Q: The target is an RNA-binding protein from the Terrabacteria group, perhaps a single domain of it, and the binder is a nanobody. Residues are numbered sequentially along each chain.
Target sequence: MTSPTPQDVLIGTEGIRLGAFLKFAGVLDSGGDVKEAIIDGYVQVNGEIDRRRGRQLQVGDVVTFEGRSFRVQA
Starting nanobody: QVQLQESGGGLVQAGSSLRLACAATGSTSNINIMGWYRQAPGKQRGMVAIISRGGDANYADSVKGRFTISRDNAKNTVYLQMNSLKPEDTATYYCHASANVYTGGSWVLLQYWGQGTQVTVSS

In silico complex, binder last:
């Protein structure tokens, strides 16, 4: 069982779109896989399913995918 | 374990260009982010540019259009082309990498930093 504490992904202060964030976190390599995972409802933002690949993330937001949580961090 | 070695810093006049390089050695197959941060005296370290394994890049607003990050995955080397340098770009530039590592039954995201290279831009 993975820790519930989010792991920081350093991406800067300007934020990032959800689809790009998953690539930077290293959990999915292709844009097609990222789009599919998000649209099919496998990704949560701040504890809620988010089906928008273009969802803008800000510092402090937490993304959960396949039992791992990642925090957007500067 | 990943070790990062920066090169390419120096003293230049405003309007000049510099190219920084950072080579990663060690357990490099798991690196998912490489990039550059900078810190000027009295300020917090801030992101300049980062690049994913697939080539997606993110830049600080203050450097967009002037700086370009690129990555040679075969050499595990990240580059920062810095054009139109301004005195405000004066800082120590640190190479950064993050890697997903499986240990103790779980995946963890580890962060690595270089020792820094000085960039000084005079007016």
């Amino acid at each position: 069982m993975t820790s519930p504490t989010p792991q920081d992904v350093l991406i800067g202060t300007e934020g990032i779109r959800l689809g790009a964030f998953l690539k930077f976190a290293g959990v999915l390599d292709s844009g097609g896989d990222v789009k599919e995972a998000i649209i099919d409802g496998y990704v949560q933002v701040n504890g809620e399913i988010d089906r928008r690949r273009g969802r803008q993330l800000q510092v402090g937001d937490v993304v959960t995918f396949e039992g791992r949580s990642f925090r957007v961090q500067a | 374990q990943v070790q990062l070695q920066e090169s390419g810093g120096g003293l230049v006049q405003a309007g000049s260009s510099l190219r920084l390089a950072c080579a990663a050695t060690g357990s490099t197959s798991n690196i998912n982010i490489m990039g550059w941060y900078r810190q000027a005296p009295g300020k917090q370290r801030g992101m300049v540019a980062i690049i994913s394994r697939g080539g997606d890049a993110n830049y600080a607003d203050s450097v967009k259009g002037r700086f370009t990050i690129s990555r040679d995955n075969a050499k595990n080397t990240v580059y920062l082309q810095m054009n139109s340098l301004k005195p405000e770009d004066t800082a120590t530039y640190y190479c950064h990498a993050s890697a997903n590592v499986y240990t103790g039954g779980s995946w963890v995201l580890l962060q690595y930093w270089g020792q820094g290279t000085q960039v000084t831009v005079s007016s």
How does the starting design sit on the target?

A: Everything here, structures and outcomes alike, is a computed prediction, not a laboratory measurement. In the model, all three CDRs and some framework residues meet the target around a strand, Gln7 to Leu10, the loop after it, and a helix end at Lys23 to Ala25. From CDR1, the binder's Asn32 hydrogen-bonds to the backbone of target Phe24 and Ala25, and Ile33 rests on Phe24. From CDR2, Ile50 covers target Ile11 and Phe24, Ser52 touches Phe24, Asp56 forms a salt bridge with Lys23, and Asn58 hydrogen-bonds to the backbone of Ile11. From CDR3, Asn100 bonds to the backbone of Ala25 and to Arg68, while Trp107 and Leu109 each bond to Gln7 through their own backbones. His96 and Gln111 lie against Leu10, and Gln111 also bonds to the backbone of Asp8. One awkward spot is framework Asp61, close to the target's Glu14, which is also negative.

Q: What do the CDR2 replacements N58F and Y59R, made together, do to predicted affinity for the target?

A: They reduce it, by prediction, so the incumbent stays. Asn58 gives up its hydrogen bond to the backbone of Ile11, and Phe58 lies against Ile11 and Phe24 instead. Phe's side chain cannot hydrogen-bond, which may be the cost. Residue 59 merely grazes Glu14 as either Tyr or Arg, but the pair was tried together, so the blame cannot be assigned firmly.

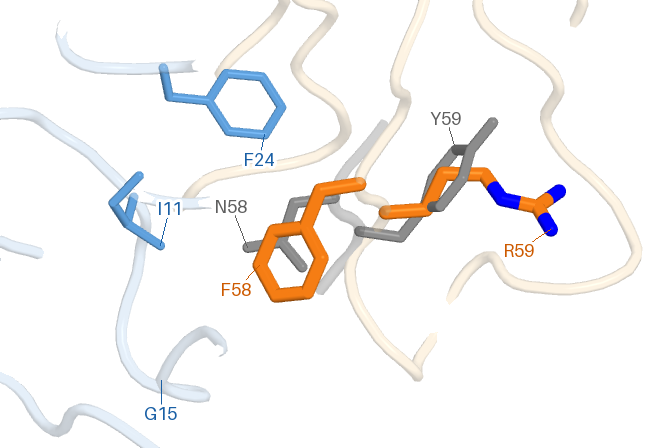
N58F and Y59R, with the old side chains in gray, the new ones in orange and target residues Ile11, Gly15 and Phe24 in blue. Throughout, dashed lines are the polar contacts of just the one model drawn; the description keeps to bonds found in a majority of the models.

Q: With respect to the target, is the mutant carrying Y59W in CDR2 and S106H in CDR3 predicted to improve on the incumbent?

A: Yes, a predicted improvement, and both replacements carry forward into a new incumbent. The contacts don't explain it. Trp59 only skims Glu14, as Tyr59 did, and neither Ser106 nor His106 holds a lasting contact with the target. Nothing here shows which replacement matters.

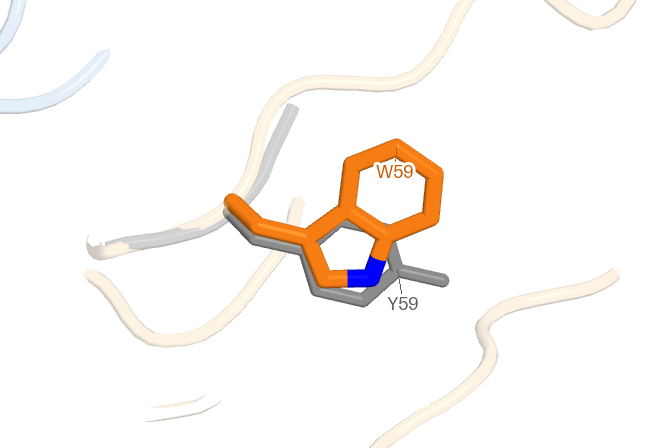
Y59W, with no target residue close enough to be drawn.

Q: Is the mutant with A57S and N58D, both in CDR2, predicted to be a weaker or stronger partner for the target?

A: Much weaker, the prediction says, and the incumbent stays. There, Asn58 bonds to the backbone of both Ile11 and Gly15. Asp58 loses those bonds and ends up against Ala20 as the whole binder shifts. Asn32 loses its bonds to Phe24 and Ala25, and Met47 leaves Ile11; new contacts, such as Ile33 on Lys23, evidently don't compensate. Asp brings a negative charge near acidic Glu14, a plausible reason for the shift. Residue 57 moves only from a light touch on Phe24 to one on Lys23.

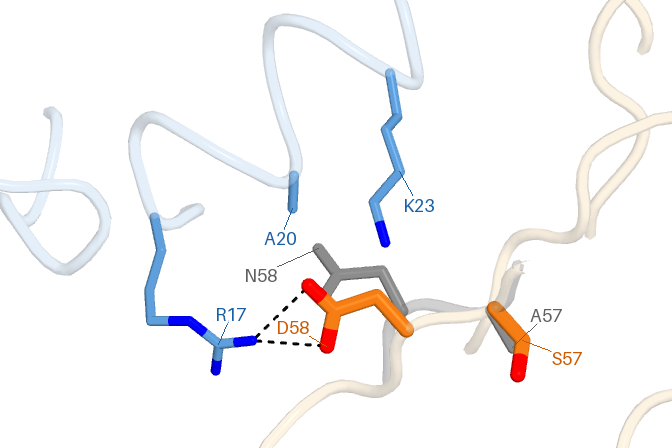
N58D and A57S, the old binder laid onto the new pose, with target residues Arg17, Ala20 and Lys23.

Q: Would swapping the incumbent for the mutant with S52T in CDR2 and Q111N in CDR3 improve the predicted hit?

A: No, a predicted setback; the incumbent stays. Thr52 still rests on Phe24, as Ser52 did. At 111, Gln bonds to the backbone of Asp8 and lies against Leu10, whereas Asn just grazes both, perhaps because its side chain is shorter. Nearby, Asn32 exchanges its bond to Ala25 for one to Lys23, and Asp56 loses its contact with Phe24. The larger visible loss is at 111, though the pair does not isolate it.

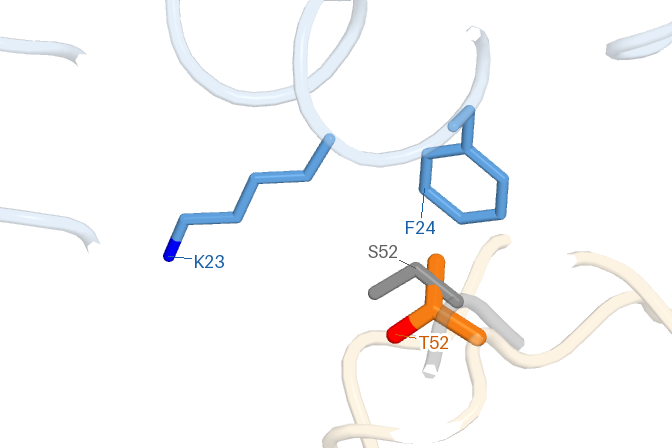
S52T beside target residues Lys23 and Phe24.

Q: What do I33V in CDR1 and N100G in CDR3 do, together, to predicted affinity for the target?

A: They reduce it sharply, by prediction, and the incumbent stays. Val33 still covers Phe24. Asn100, however, had bonded to the backbone of Ala25 and to Arg68, and Gly100 keeps neither; with no side chain, it has nothing to offer in their place. Asn32 also loses its bond to Ala25, and Leu109 no longer lies on Gln7 and Val9, while Trp107 gains Phe70. Position 100 looks the likelier cause, but that is an inference from a pair.

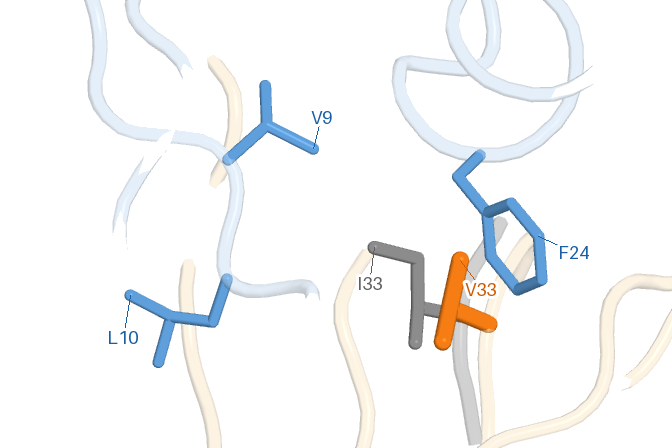
I33V beside target residues Val9, Leu10 and Phe24.

Q: With respect to the target, is the mutant with N32I in CDR1 and A57L in CDR2 predicted to be an improvement on the incumbent?

A: No, a predicted step backward, so the incumbent stays. Asn32 bonds to the backbone of Phe24 and Ala25 and rests on Gly26. Ile32 still covers Ala25 and Gly26 but loses both bonds, and an apolar side chain cannot replace them, which probably hurts. Asn100 loses its bond to Ala25 as well. Leu57 touches Phe24 as lightly as Ala57 did, though its share of the result remains untested.

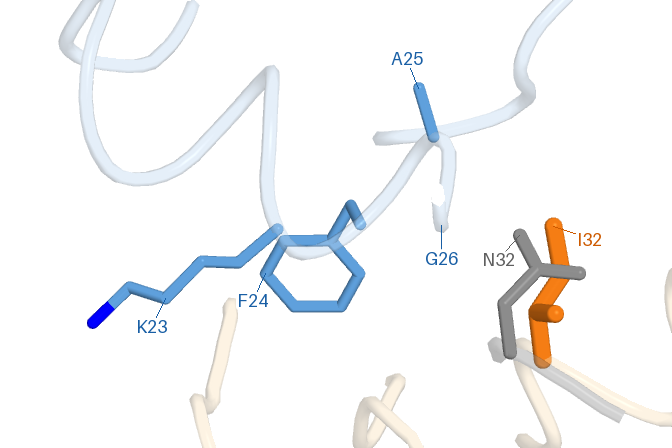
N32I beside target residues Lys23, Phe24, Ala25 and Gly26.

Q: Is the mutant with I51V in CDR2 and H96I in CDR3 predicted to be a weaker or stronger partner for the target?

A: Far weaker, it appears from the prediction; the incumbent stays. His96 lies on Leu10, but Ile96 lands on Phe24 in a shifted pose. Met47 loses Ile11 and Gly12, and Asn32 loses its bond to Ala25. Tyr37 gains contact with Ile11, including a bond to its backbone, and Ile33 reaches Lys23. Val51 loses only a slight touch on Phe24. Losing the polar, aromatic His may matter, but the contacts don't settle why the pose moves.

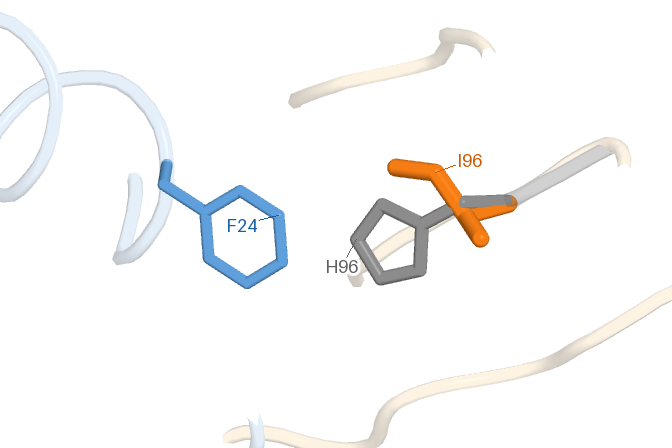
H96I, the old binder laid onto the new pose, with target residue Phe24.

Q: Would swapping the incumbent for the CDR3 mutant N100L and V108D improve the predicted hit against the target?

A: No, a large predicted setback, and the incumbent stays. The model cannot place either new side chain with confidence, so there are no new contacts to read. What is at stake is clearer: Asn100 bonds to Ala25's backbone and to Arg68, and Leu's apolar side chain cannot make such bonds. Val108 had only brushed Gln7 and Arg68. The loss at 100 is a reasonable suspect, not an isolated cause.

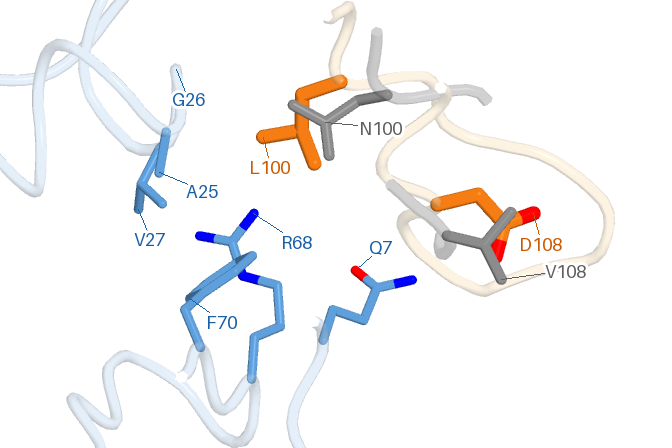
N100L and V108D beside target residues Gln7, Ala25, Gly26, Val27, Arg68 and Phe70.

Q: What do I51R in CDR2 and L109I in CDR3 do, as a pair, to predicted affinity for the target?

A: They leave it about where it was, by prediction, and the incumbent stays. Arg51 skims Phe24 much as Ile51 did. Ile109 keeps the backbone bond to Gln7 and the contact with its side chain, exchanging Val9 for Phe70. Both Leu and Ile are apolar and similar in size, which probably explains the tolerance at 109. Asn32 loses its bond to Ala25, without a clear predicted penalty.

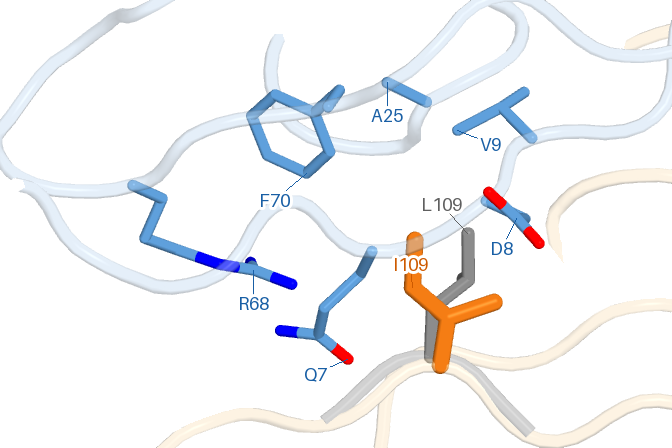
L109I beside target residues Gln7, Asp8, Val9, Ala25, Arg68 and Phe70.

Q: With respect to the target, is the CDR3 mutant N100M and W107D predicted to improve on the incumbent?

A: No, a long step backward in the prediction; the incumbent stays. Neither Met100 nor Asp107 can be placed reliably. Asn100's bonds to Ala25 and Arg68 are again at stake, along with Trp107's broad contact with Arg68 and its backbone bond to Gln7. Met cannot replace the polar bonds, and Asp lacks Trp's bulk, so either change could plausibly hurt. The pair does not separate them.

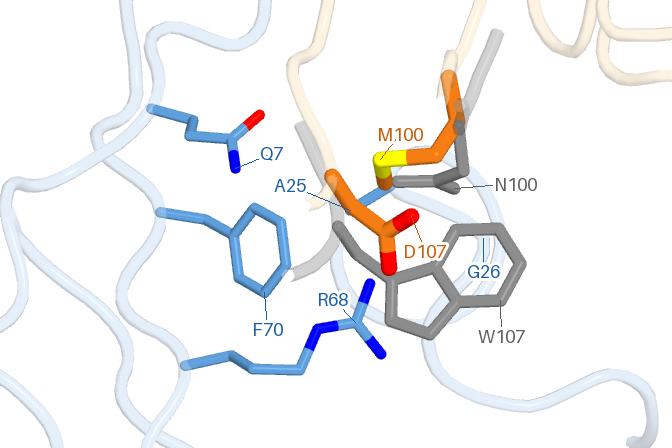
N100M and W107D beside target residues Gln7, Ala25, Gly26, Arg68 and Phe70.

Q: Is the mutant with the CDR2 replacements I51V and S52I predicted to be a weaker or stronger partner for the target?

A: Stronger, by prediction, and both replacements carry forward, joining Y59W and S106H in the new incumbent. Ser52 touches Phe24; Ile52 covers both Phe24 and Lys23. A larger apolar side chain probably suits Phe24 better than small, polar Ser. Val51 gives up the faint touch Ile51 had on Phe24. Asn32 keeps its bond to Phe24 but exchanges Ala25 for Lys23 and leaves Gly26. The new contact favors S52I as the source, though I51V came with it.

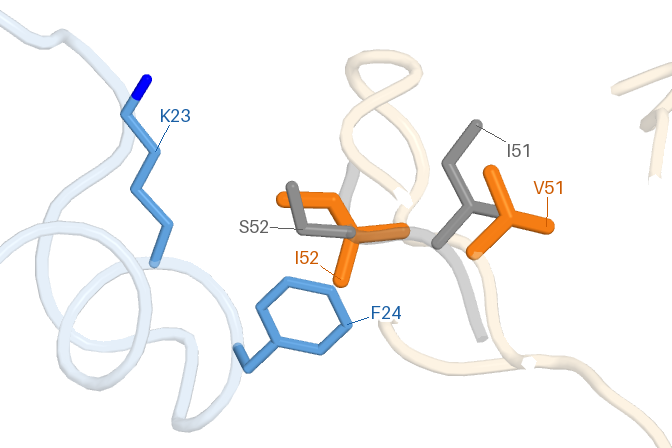
S52I and I51V beside target residues Lys23 and Phe24.

Q: Would swapping the incumbent for the mutant with I33L in CDR1 and I50R in CDR2 improve the predicted hit?

A: No, a large predicted setback; the incumbent stays. The model finds no trustworthy placement for either new side chain. Ile33 covers Phe24, and Ile50 covers both Ile11 and Phe24. Putting Arg's positive charge into that apolar patch is a likely problem, although I33L may contribute.

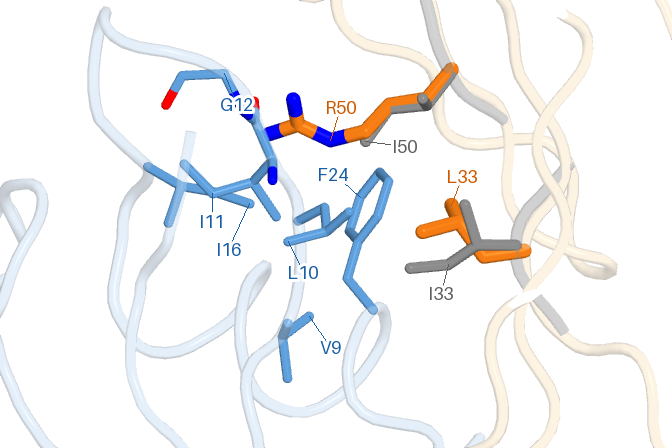
I50R and I33L, the mutant laid onto the earlier design's pose, with target residues Val9, Leu10, Ile11, Gly12, Ile16 and Phe24.

Q: What do the CDR3 replacements H106T and V108I do to predicted affinity for the target?

A: They leave it roughly unchanged, by prediction, so the incumbent stays. Residue 106 has no lasting target contact as either His or Thr. Ile108 brushes Gln7 and Arg68 just as Val108 did. With one apolar side chain replacing another at 108 and no contact at stake at 106, a flat result is unsurprising.

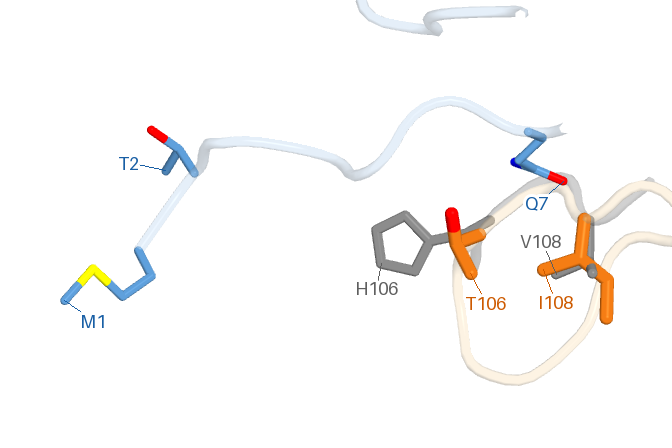
V108I and H106T beside target residues Met1, Thr2 and Gln7.

Q: With respect to the target, is the mutant with N32K in CDR1 and H106T in CDR3 predicted to be an improvement on the incumbent?

A: No, a large predicted step backward, and the incumbent stays. Asn32 now bonds to the backbone of Lys23 and Phe24; Lys32 loses both bonds and rests on Gly26. Asp56 also leaves Phe24, and Asn100 loses its bond to Ala25. Since H106T made little difference alongside V108I, N32K is the likelier cause. A positive side chain close to the target's Lys23 may be repelled.

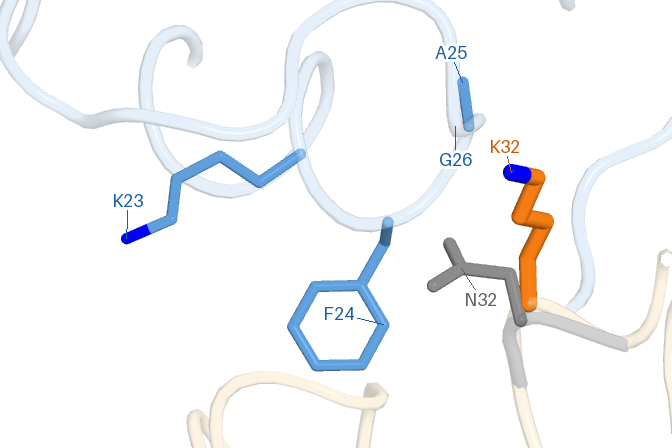
N32K beside target residues Lys23, Phe24, Ala25 and Gly26.

Q: Is the mutant with N32R in CDR1 and T103I in CDR3 predicted to be a weaker or stronger partner for the target?

A: Much weaker, according to the prediction; the incumbent stays. Arg32 keeps the bond to Lys23's backbone, touches Gly26 and even gains a salt bridge with Asp29, but it loses the bond to Phe24. Asn100 loses Ala25, and Leu109 leaves Gln7. The new salt bridge evidently doesn't pay for the losses, and placing a positive charge near Lys23 may again be part of the cost. Residue 103 has no steady contact before or after, so its role is unclear.

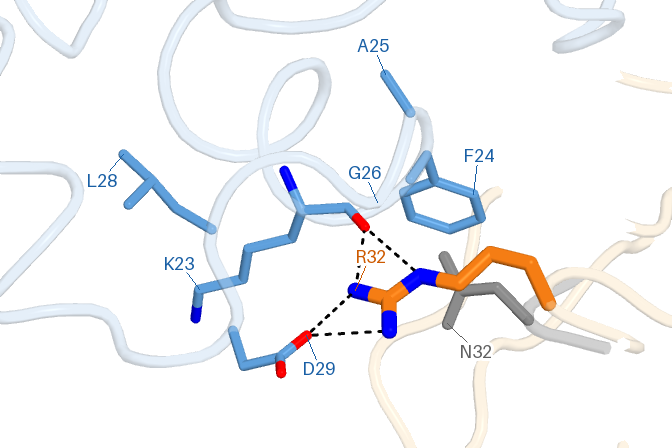
N32R beside target residues Lys23, Phe24, Ala25, Gly26, Leu28 and Asp29.

Q: Would swapping the incumbent for the CDR3 mutant G105E and H106Y improve the predicted hit?

A: No, a lateral change by prediction, so the incumbent stays. Residue 105 makes no lasting contact as Gly or Glu, and Tyr106 adds only a slight touch on Met1. With so little contact gained or lost, this part of the loop appears to have little influence here.

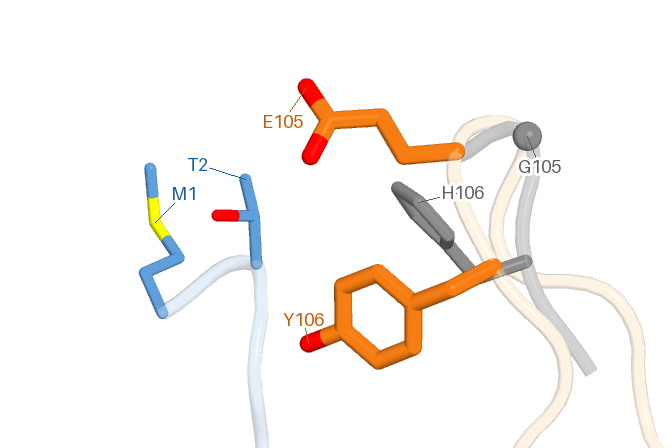
H106Y and G105E beside target residues Met1 and Thr2.

Q: What do I33L in CDR1 and D56T in CDR2 do, together, to predicted affinity for the target?

A: They reduce it, by prediction, and the incumbent stays. Leu33 covers Phe24 as Ile33 did. Thr56 also stays on Phe24, but the salt bridge from Asp56 to Lys23 is gone, because Thr carries no charge. That makes D56T the likelier cause, without proving I33L harmless.

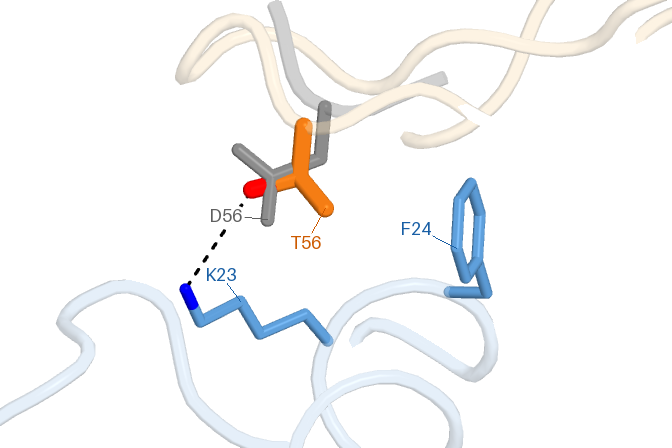
D56T beside target residues Lys23 and Phe24.

Q: With respect to the target, is the mutant with I33T in CDR1 and H106D in CDR3 predicted to improve on the incumbent?

A: No, a large predicted step backward; the incumbent stays. Thr33 remains on Phe24 and even gains a bond to its backbone, yet Asp56 leaves Phe24 and Leu109 leaves Gln7. Thr is smaller and more polar than Ile, so it probably covers the aromatic Phe24 less well. Asp106 makes no steady contact, but its new negative charge can't be ruled out as a contributor.

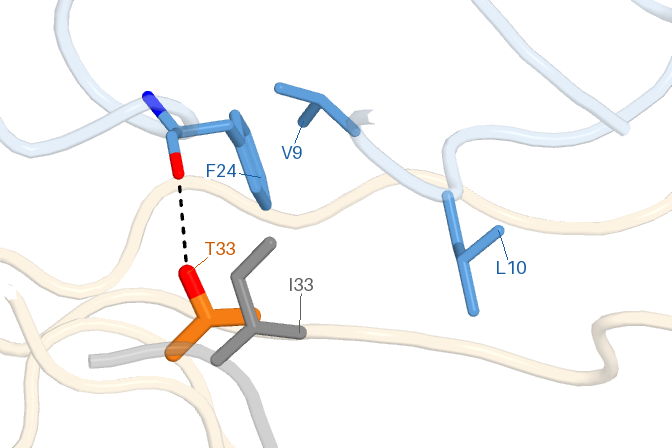
I33T beside target residues Val9, Leu10 and Phe24.

Q: Is the mutant with N32K in CDR1 and D56I in CDR2 predicted to be a weaker or stronger partner for the target?

A: Much weaker, it appears from the prediction, and the incumbent stays. Neither new side chain gets a dependable placement. Asn32's bonds to Lys23 and Phe24 are at stake, as is Asp56's salt bridge with Lys23. Together the replacements remove a negative charge and add a positive one near Lys23, which plausibly works against binding.

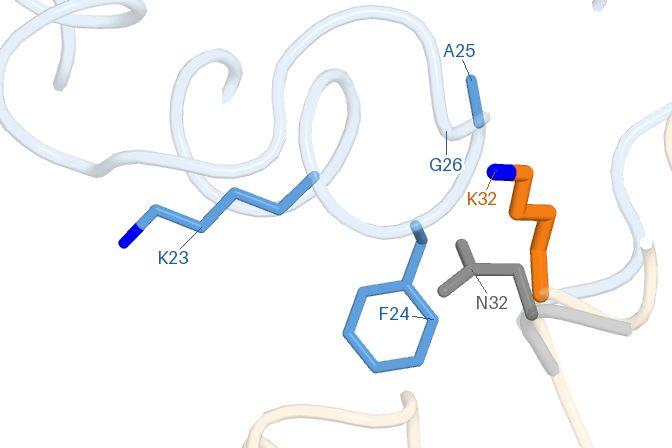
N32K beside target residues Lys23, Phe24, Ala25 and Gly26.

Q: Which design is the overall best, and how does it compare with the start?

A: It is the incumbent carrying Y59W, S106H, I51V and S52I, predicted to be better than the start. Its modelled interface earns moderate confidence, and whether it really binds is unknown.
Final nanobody: QVQLQESGGGLVQAGSSLRLACAATGSTSNINIMGWYRQAPGKQRGMVAIVIRGGDANWADSVKGRFTISRDNAKNTVYLQMNSLKPEDTATYYCHASANVYTGGHWVLLQYWGQGTQVTVSS

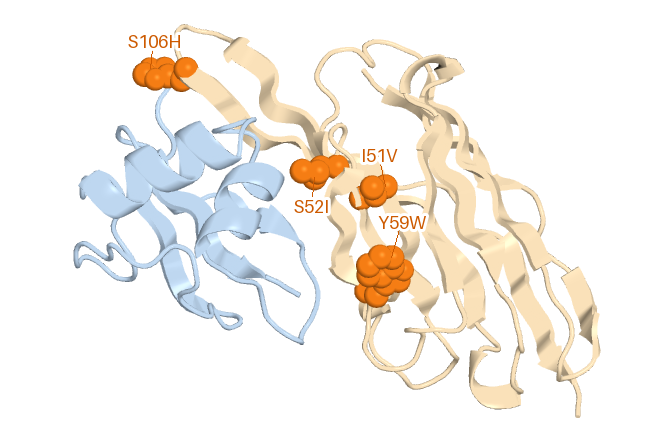
The whole final complex, with the target in pale blue, the binder in pale orange and the side chains that differ from the start as orange spheres.

Q: What does this target want from a binder?

A: The predictions favor apolar cover over the target's Phe24 and Ile11, framed by a few well-placed polar groups. At 33, keep Ile: Val, Leu and Thr all appeared in losing pairs, though never alone. At 50, an apolar side chain looks preferable to Arg. At 52, Ile seems to suit Phe24 and Lys23 better than Ser, with the caution that I51V came along.

Asn is the favored choice at 32, 58 and 100, where its side chain bonds to the target's backbone. Ile, Lys and Arg all did worse at 32, Phe and Asp at 58, and Gly, Leu and Met at 100, always with a partner replacement. At 56, a negative charge should be kept to pair with Lys23; by the same logic, avoid adding positive charge at 32. His96, Trp107 and Gln111 also look worth keeping, on the thinner evidence of one losing pair each.

Some positions are more forgiving. Ile for Leu at 109 and Ile for Val at 108 sat in neutral pairs, and 106 accepted Thr or Tyr with little predicted change. The gain that came with Y59W and S106H remains unexplained, so it is better treated as a lead to test separately than as a rule.